Client: A loop phenylalanine stands out at this site on a lipocalin-like domain-containing protein from a Deltaproteobacteria bacterium. How does my nanobody meet it?

Target: MRTLALVLLVGCGGGGTSGEPIMGTVSLTYGDSKPKMVVGAAVQNKNVVGEMLVQIGSDNVDCESYLDVFLDFDVPSGTFVYFRAPKLAGTANGAVSVMKSSSNSVSINEGTGSFTIDTIEPRVTGTITFATVDEDVGNILVAGTFDVKRCF

Starting nanobody: QVQLVESGGGLVQTGDSLRLSCAASGRSWPIETMGWFRQAPGKERELVAAIIVDDDTTYYADFAKGRFTISRDNAKNMLYLRMSSLKPEDTAVYYCAALAYKITPDGRQRRLYWGQGTQVTVSS

In silico complex, binder last:
């Protein structure tokens, strides 16, 4: 992604998407909606040296973002997918979280998903599959390939 | 769905004490964590204090340590924040927050709820 493209997105009247553009096919079905997954980054897991946090969202994901919050309830607005993974290629089952954050509410659905890490440099790439059901939202489905900026 | 209602805010003088209360009602999910946040004009919302419901472990922001005390009354579904030695920089809207959870066969669902806030104004 070139700097000029980011400037264009930011400069289009202040309503544009903020963050690091992604590549790949990853999609999120969130009940009756399909928020577009357009930004993402992989950052150092603050608690586990050999792990990264892969973060993908509809908005507001860059190298400064850390969505796997424990005590910080104030997260950026958007709809997000995130998971922790080793900093190496491989396939695993592990916790996957889907978060929807707005001004007055945050909903988080966490469960076991399946993911493959194909590369970790120069970008973090792979595949993810995750499904769960939320009593208020309905079906939550994540599927496809991701290609996100490496921030570690 | 959880409803949170804050009370106890108001106008006070520097050096005063004030106790904020938060009543939680209407939920069907157990609460994992409760906390107080504040937002001053032109600033981002920030953590003041949090408490883990299971064991009452508490966390405080640096500015709150030694001056503020978070506590809860489980029988009444109440969360409290006792604030002492108040300063003009403590002026803000104070929000109660609760993180409710539900265990599912393959994971966990969480909901973060906010109250509408109570204004605290500390005059010089």
């Amino acid at each position: 992604m070139r700097t000029l493209a980011l400037v264009l997105l930011v400069g289009c009247g202040g309503g544009g998407t903020s963050g690091e553009p992604i590549m790949g096919t990853v999609s999120l079905t969130y009940g009756d909606s399909k928020p577009k997954m357009v930004v993402g980054a992989a950052v150092q897991n603050k608690n586990v040296v050999g792990e990264m946090l892969v973060q993908i969202g509809s908005d507001n994901v860059d190298c400064e973002s850390y969505l796997d919050v424990f005590l910080d309830f104030d997260v950026p607005s958007g709809t997000f997918v995130y998971f922790r993974a080793p900093k190496l290629a491989g396939t695993a089952n592990g916790a996957v979280s889907v978060m929807k954050s707005s001004s007055n509410s945050v909903s988080i659905n966490e469960g076991t998903g399946s993911f493959t890490i194909d590369t970790i440099e120069p970008r973090v790439t792979g595949t993810i599959t995750f499904a769960t059901v939320d009593e208020d939202v309905g079906n939550i489905l994540v599927a496809g390939t991701f290609d996100v900026k490496r921030c570690f | 769905q959880v409803q949170l209602v804050e009370s106890g805010g108001g106008l006070v003088q520097t050096g005063d004490s004030l106790r904020l209360s938060c009543a939680a009602s209407g939920r069907s999910w157990p609460i994992e964590t409760m906390g107080w946040f504040r937002q001053a004009p032109g600033k981002e919302r920030e953590l003041v204090a949090a408490i883990i419901v299971d064991d009452d472990t508490t966390y405080y922001a640096d500015f709150a340590k030694g001056r503020f005390t978070i506590s809860r009354d489980n029988a009444k579904n109440m969360l409290y924040l006792r604030m002492s030695s108040l300063k003009p920089e403590d002026t803000a809207v104070y929000y109660c927050a609760a993180l409710a959870y539900k265990i599912t066969p393959d994971g966990r669902q969480r909901r973060l709820y906010w109250g509408q806030g109570t204004q605290v104004t500390v005059s010089s």

Consultant: None of these binders has been made or assayed; structures and binding effects alike are predictions. Numbering runs sequentially along each chain, without an antibody scheme. That phenylalanine, target F73, lies against binder F37, L99, L112 and W114. The binder's CDR3 loop pairs backbone to backbone with the target strand from V106 to T112. Nearby is an acidic patch, where binder K102 forms a salt bridge with target E135, and binder R111 with D134 and D136.

Client: What does R111T in the binder's CDR3 do?

Consultant: Predicted binding is greatly reduced. Arginine rests on target S107 and reaches D134 and D136, whereas the short, neutral threonine only grazes V106 and S107. Binder W29 and Q109 also lose hydrogen bonds, though Q109 gains one to D134. In this setting, the lost contacts apparently go uncompensated.

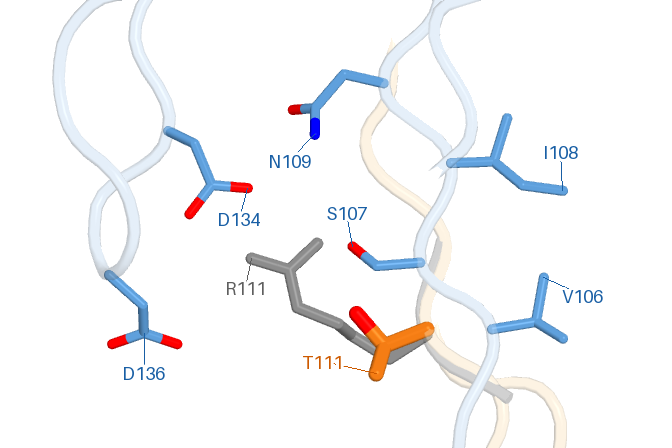
R111T near target S107, D134 and D136, with the old side chain gray, the new one orange and target residues blue. Throughout, dashed lines are the polar contacts of just the one model drawn; the discussion ignores those that don't recur across predictions.

Client: And D54S with D106R?

Consultant: Predicted binding is essentially unchanged, so the starting design remains the template. Position 54 in CDR2 has no lasting contact either way. In CDR3, position 106 trades a backbone hydrogen bond to target T112 for packing against T132 and V133, perhaps an even exchange.

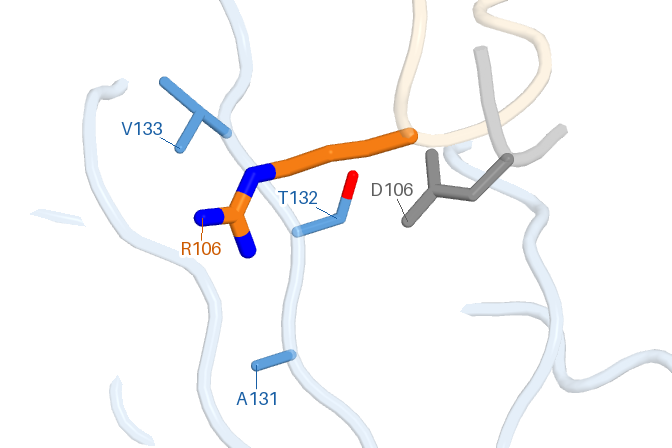
D106R beside target A131, T132 and V133.

Client: Suppose D106R comes with S28T and K102E.

Consultant: This mutant is expected to be a much weaker binder, and it has no reliable docked position. K102E is the likeliest cause, since it puts a negative charge where lysine pairs with target E135. The substitutions come together, though, so S28T in CDR1 cannot be cleared.

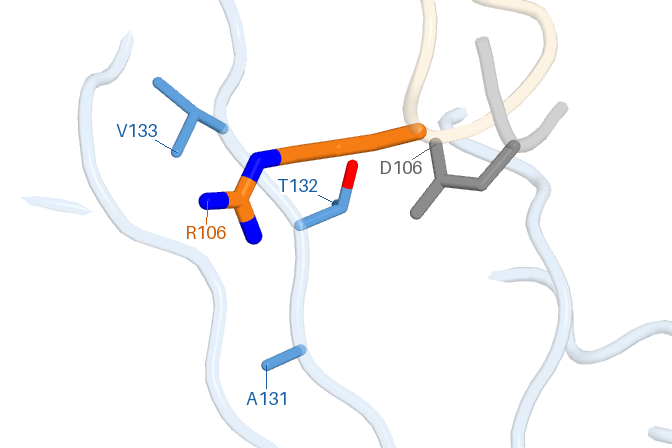
D106R with target residues A131 to V133.

Client: What about D106Y and L112M?

Consultant: They make little difference to predicted binding, and neither is kept. Tyrosine, like arginine, gives up the bond to target T112 and leans on T132 and V133. Methionine preserves leucine's packing against target F73 and V106 and its backbone bond to V106, suggesting room for another flexible hydrophobic side chain.

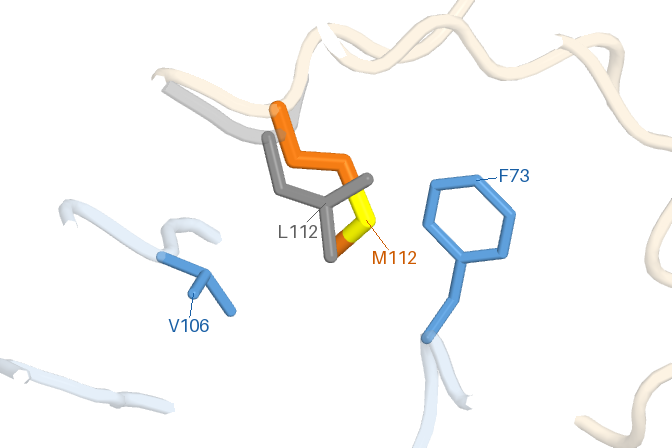
L112M next to target F73 and V106.

Client: How does G107Y in CDR3 fare?

Consultant: It is predicted to improve binding, and this mutant becomes the template. Glycine only brushes target E110 and G111, and tyrosine adds just a light touch on T132, but the pose shifts. Binder R45 now meets target F73, binder L99 replaces Y59 against target L71, and binder Q109 bonds to D134 instead of V133, while binder L112 loses its packing against V106. The benefit may come from this resettling.

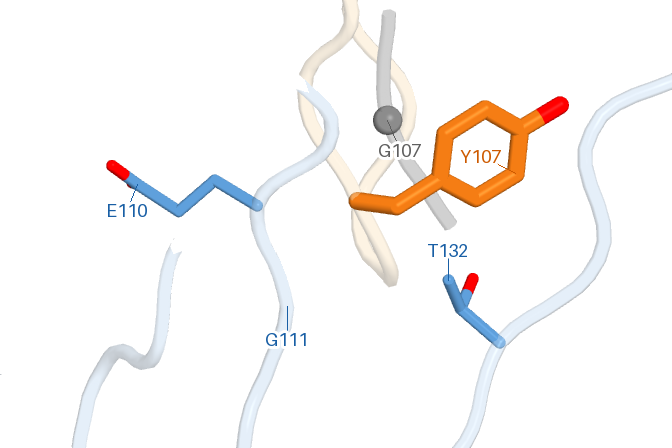
G107Y near target E110, G111 and T132, with the old binder laid onto the new pose.

Client: What happens with Y59L, Y101H and Y113P?

Consultant: Predicted binding falls sharply, and no dependable complex emerges. In the template, binder Y59 and Y101 have no steady target contact, while Y113 lies against target S105. Proline removes that ring and constrains the backbone beside the paired strand, making it a plausible but unproven culprit.

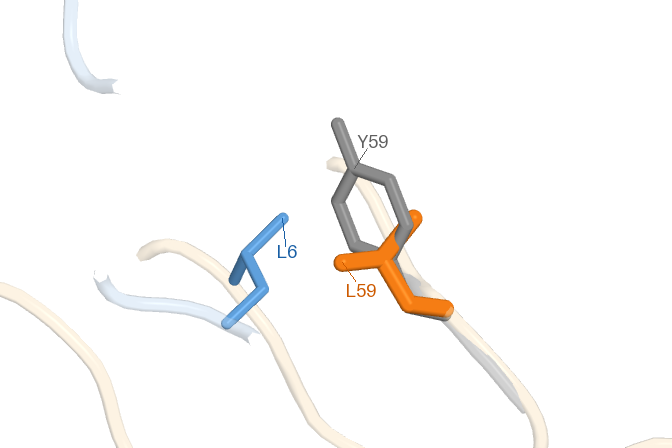
Y59L and target L6, with the mutant laid onto the earlier design's pose.

Client: And E32T together with R111T?

Consultant: Predicted binding is improved, and both substitutions join the template. Position 111 gives up its salt bridges to target D134 and D136, but threonine now hydrogen-bonds to S107 and sits against it. Position 32 in CDR1 has no steady contact before or after. Removing its negative charge may help near an acidic target, or the pose that comes with Y107 may suit threonine; the two cannot be separated. An unfavorable substitution can fare differently in new company.

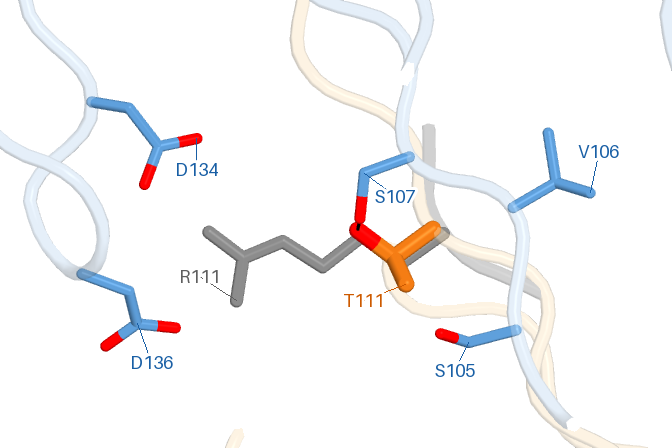
R111T among target S105, V106, S107, D134 and D136.

Client: What of R27K, W29R and Y107R?

Consultant: The mutant is expected to be a stronger binder and becomes the template. In CDR1, position 27 stays out of contact, while 29 swaps packing against target E135 for a salt bridge to D134. Where Y107 only skims the surface, R107 pairs with E135 and bonds to the V133 backbone. Binder Q109 also gains hydrogen bonds to V133 and E135. Matching the acidic patch with positive charge probably helps, though no single substitution can take the credit.

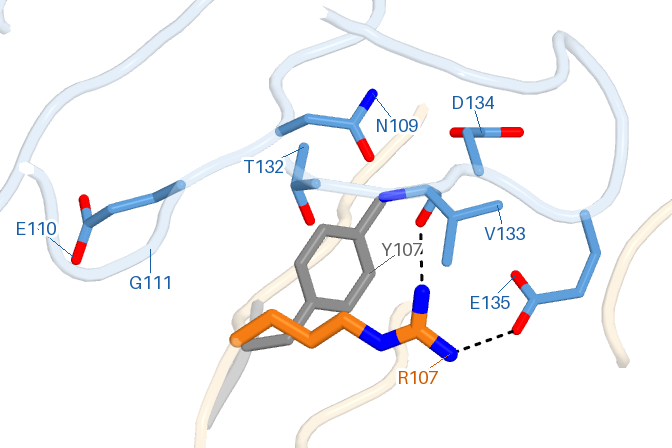
Y107R with target E110, V133, D134 and E135.

Client: How about A97P, T111V and Y113P?

Consultant: They are predicted to impair binding severely, leaving the binder's placement uncertain. Valine lacks the hydroxyl that threonine can offer target S107. Prolines replace A97, at the edge of target F73, and Y113, against S105, and could distort either end of CDR3. Any of these might be responsible.

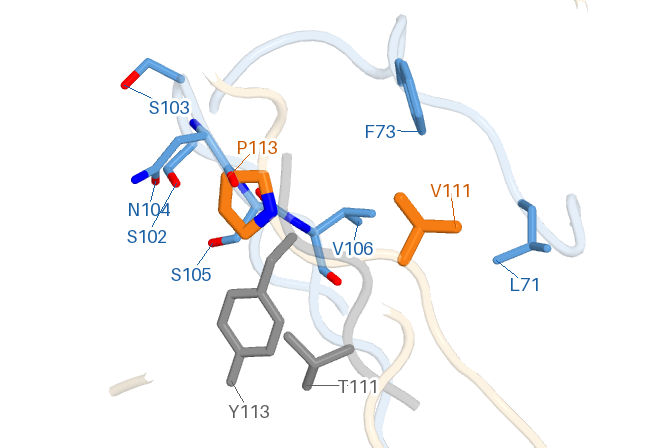
T111V and Y113P near target F73, S105 and V106, with the mutant laid onto the earlier design's pose.

Client: Take L99W with R108Y.

Consultant: Expect a far weaker binder. Position 108 keeps its backbone bond to target E110, but tryptophan loses leucine's light touch on L71, and binder L112 also leaves L71. Binder R107 and Q109 both let go of E135. Added bulk or lost positive charge could be the cause.

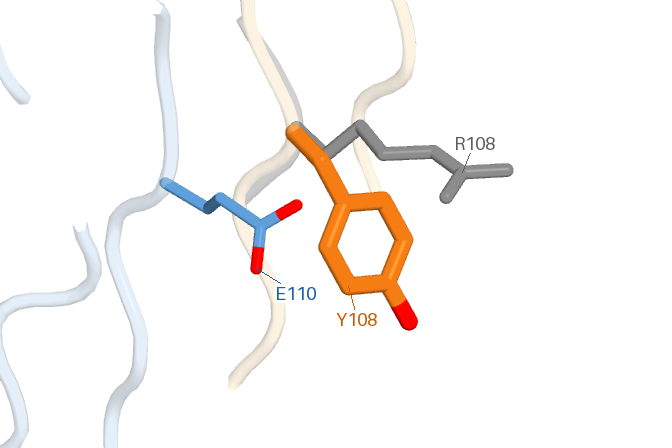
R108Y beside target E110.

Client: What does Y113A do alone?

Consultant: Predicted binding is greatly reduced. Tyrosine lies against target S105, whereas alanine scarcely reaches N104 and S105. Binder S28 gains a hydrogen bond to D136, but R107 loses its salt bridge to E135 and T111 its packing against S107. The tyrosine seems to steady CDR3 beyond its own contact.

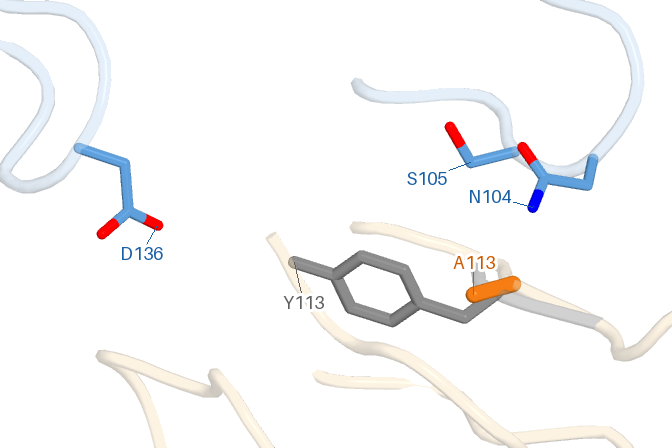
Y113A with target N104, S105 and D136.

Client: And R29Y, L99M and Y113F?

Consultant: This combination is predicted to impair binding heavily. Y29 loses the salt bridge to target D134, F113 loses contact with S105, and M99 grazes L71 as leucine does. Binder R107 and Q109 release E135, and R110 releases target V69. Both the charge at 29 and the hydroxyl at 113 may matter.

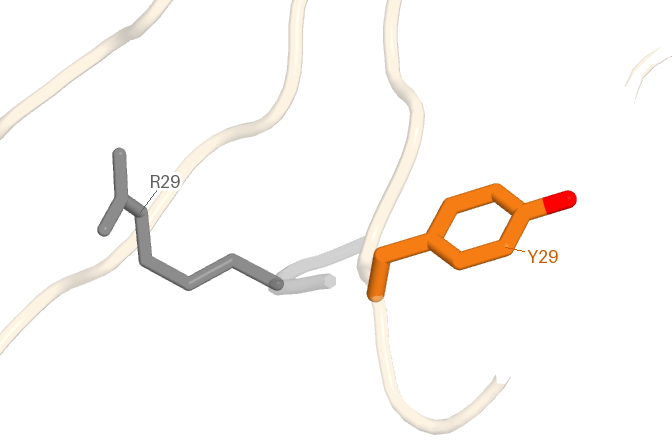
R29Y, with the old binder laid onto the new pose and no target residue close enough to draw.

Client: What comes of D106A and R108F?

Consultant: Predicted binding is reduced. Position 106 remains peripheral, and F108 keeps the backbone bond to target E110 while adding packing there. However, binder Q109 loses its hydrogen bond to E135. An aromatic ring may be a poorer neighbor for glutamate than arginine is.

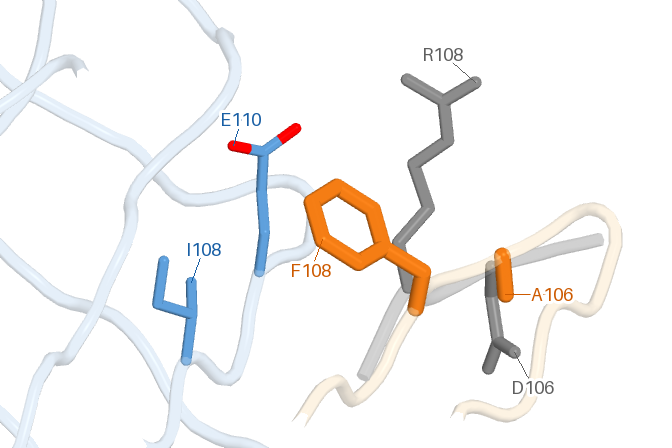
R108F and D106A near target I108 and E110.

Client: What about K102R?

Consultant: Predicted binding stays about level, and the template keeps lysine. Either side chain forms the salt bridge to target E135, so charge appears to count for more than shape here.

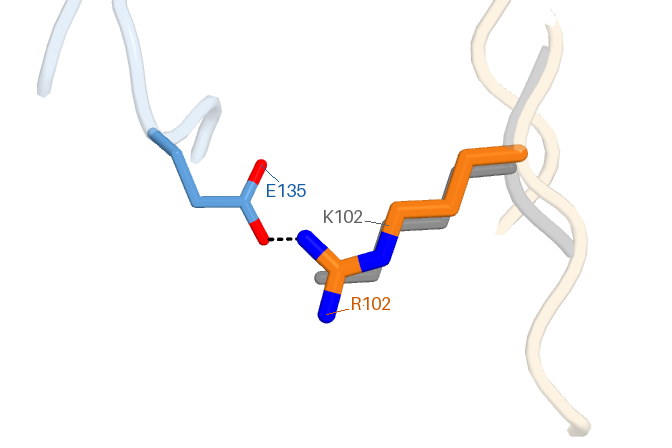
K102R beside target E135.

Client: And T111Q?

Consultant: The mutant is expected to be a much weaker binder, with no trustworthy pose. Threonine fits against target S107 and hydrogen-bonds to it; glutamine's polar group may sit too far out to do the same. Length alone is no explanation, since the longer arginine fits in the starting design, perhaps helped by its salt bridges.

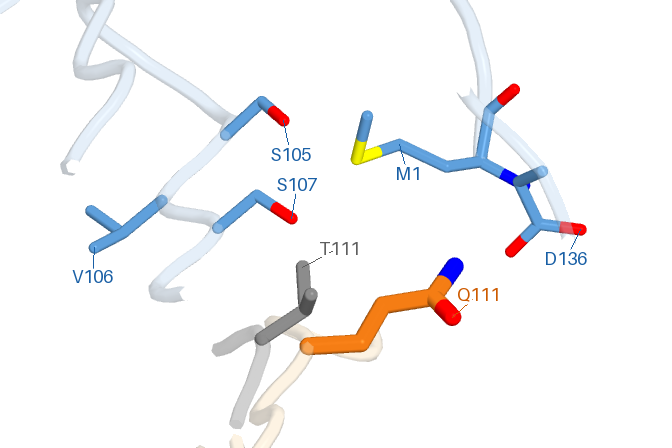
T111Q near target S105, V106, S107 and D136.

Client: How do K102H, T111L and L112V fare?

Consultant: Predicted binding drops steeply, and again the complex cannot be placed with confidence. Mostly neutral histidine would pair poorly with target E135, leucine has no hydroxyl for S107, and valine may be too short for L71 and F73. Their separate shares are unknown.

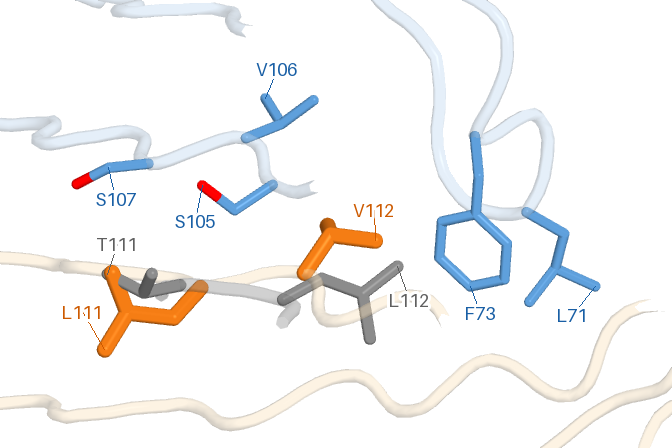
L112V and T111L with target L71, F73, V106 and S107.

Client: Suppose R29W and R107G restore those starting residues.

Consultant: That is predicted to impair binding. W29 rests against target D136 instead of bridging to D134, and G107 loses the links to V133 and E135. Binder Q109 gains packing against D134 but loses its bond to E135. This supports the value of the arginines as a pair.

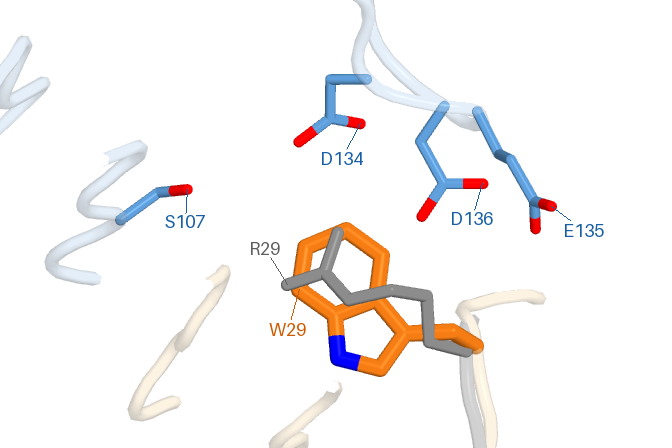
R29W near target S107, D134, E135 and D136.

Client: What does S28R in CDR1 do?

Consultant: Predicted binding is far lower. Serine lightly touches target D136, but arginine finds no steady partner. The pose shifts, and binder R107 and Q109 lose E135. The contacts do not explain the shift, but positive charge near the patch is evidently not enough.

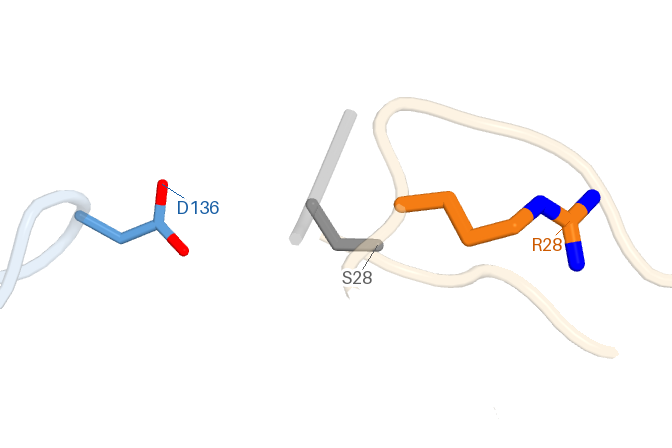
S28R and target D136.

Client: Which design comes out best overall?

Consultant: The one carrying R27K, W29R, E32T, G107R and R111T, with position 107 passing through tyrosine on the way. It is expected to be a much stronger binder than the start, and its interface is modelled with confidence.

Final nanobody: QVQLVESGGGLVQTGDSLRLSCAASGKSRPITTMGWFRQAPGKERELVAAIIVDDDTTYYADFAKGRFTISRDNAKNMLYLRMSSLKPEDTAVYYCAALAYKITPDRRQRTLYWGQGTQVTVSS

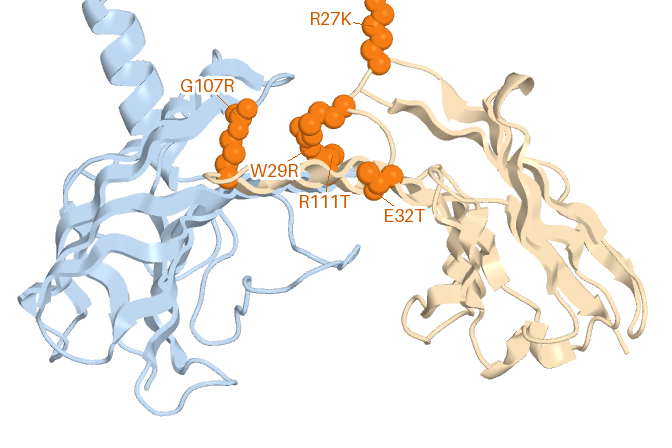
The whole final complex, with the target pale blue, the binder pale orange and side chains that differ from the start as orange spheres.

Client: So what does this target want from a binder?

Consultant: The predictions favor a binder strand paired with the target's, through the backbones of binder R108, R110, L112 and W114. Target F73 is best surrounded by binder F37, R45, W114 and leucine or methionine at 112. Along the strand, the final setting favors threonine at binder 111 for target S107, and tyrosine at 113 for S105. At the acidic patch, the predictions favor arginine at binder 29 for D134, with arginine at 107 and lysine or arginine at 102 for E135, supported by hydrogen bonds from Q109.

They disfavor alanine at binder 113, glutamine at 111 and arginine at 28. On the less certain evidence of combined substitutions, they also argue against prolines at the ends of CDR3, an acid at 102, aromatics at 108, tryptophan at 99 and purely hydrophobic side chains at 111. Added positive charge appears to pay where it reaches a partner without disturbing the pose.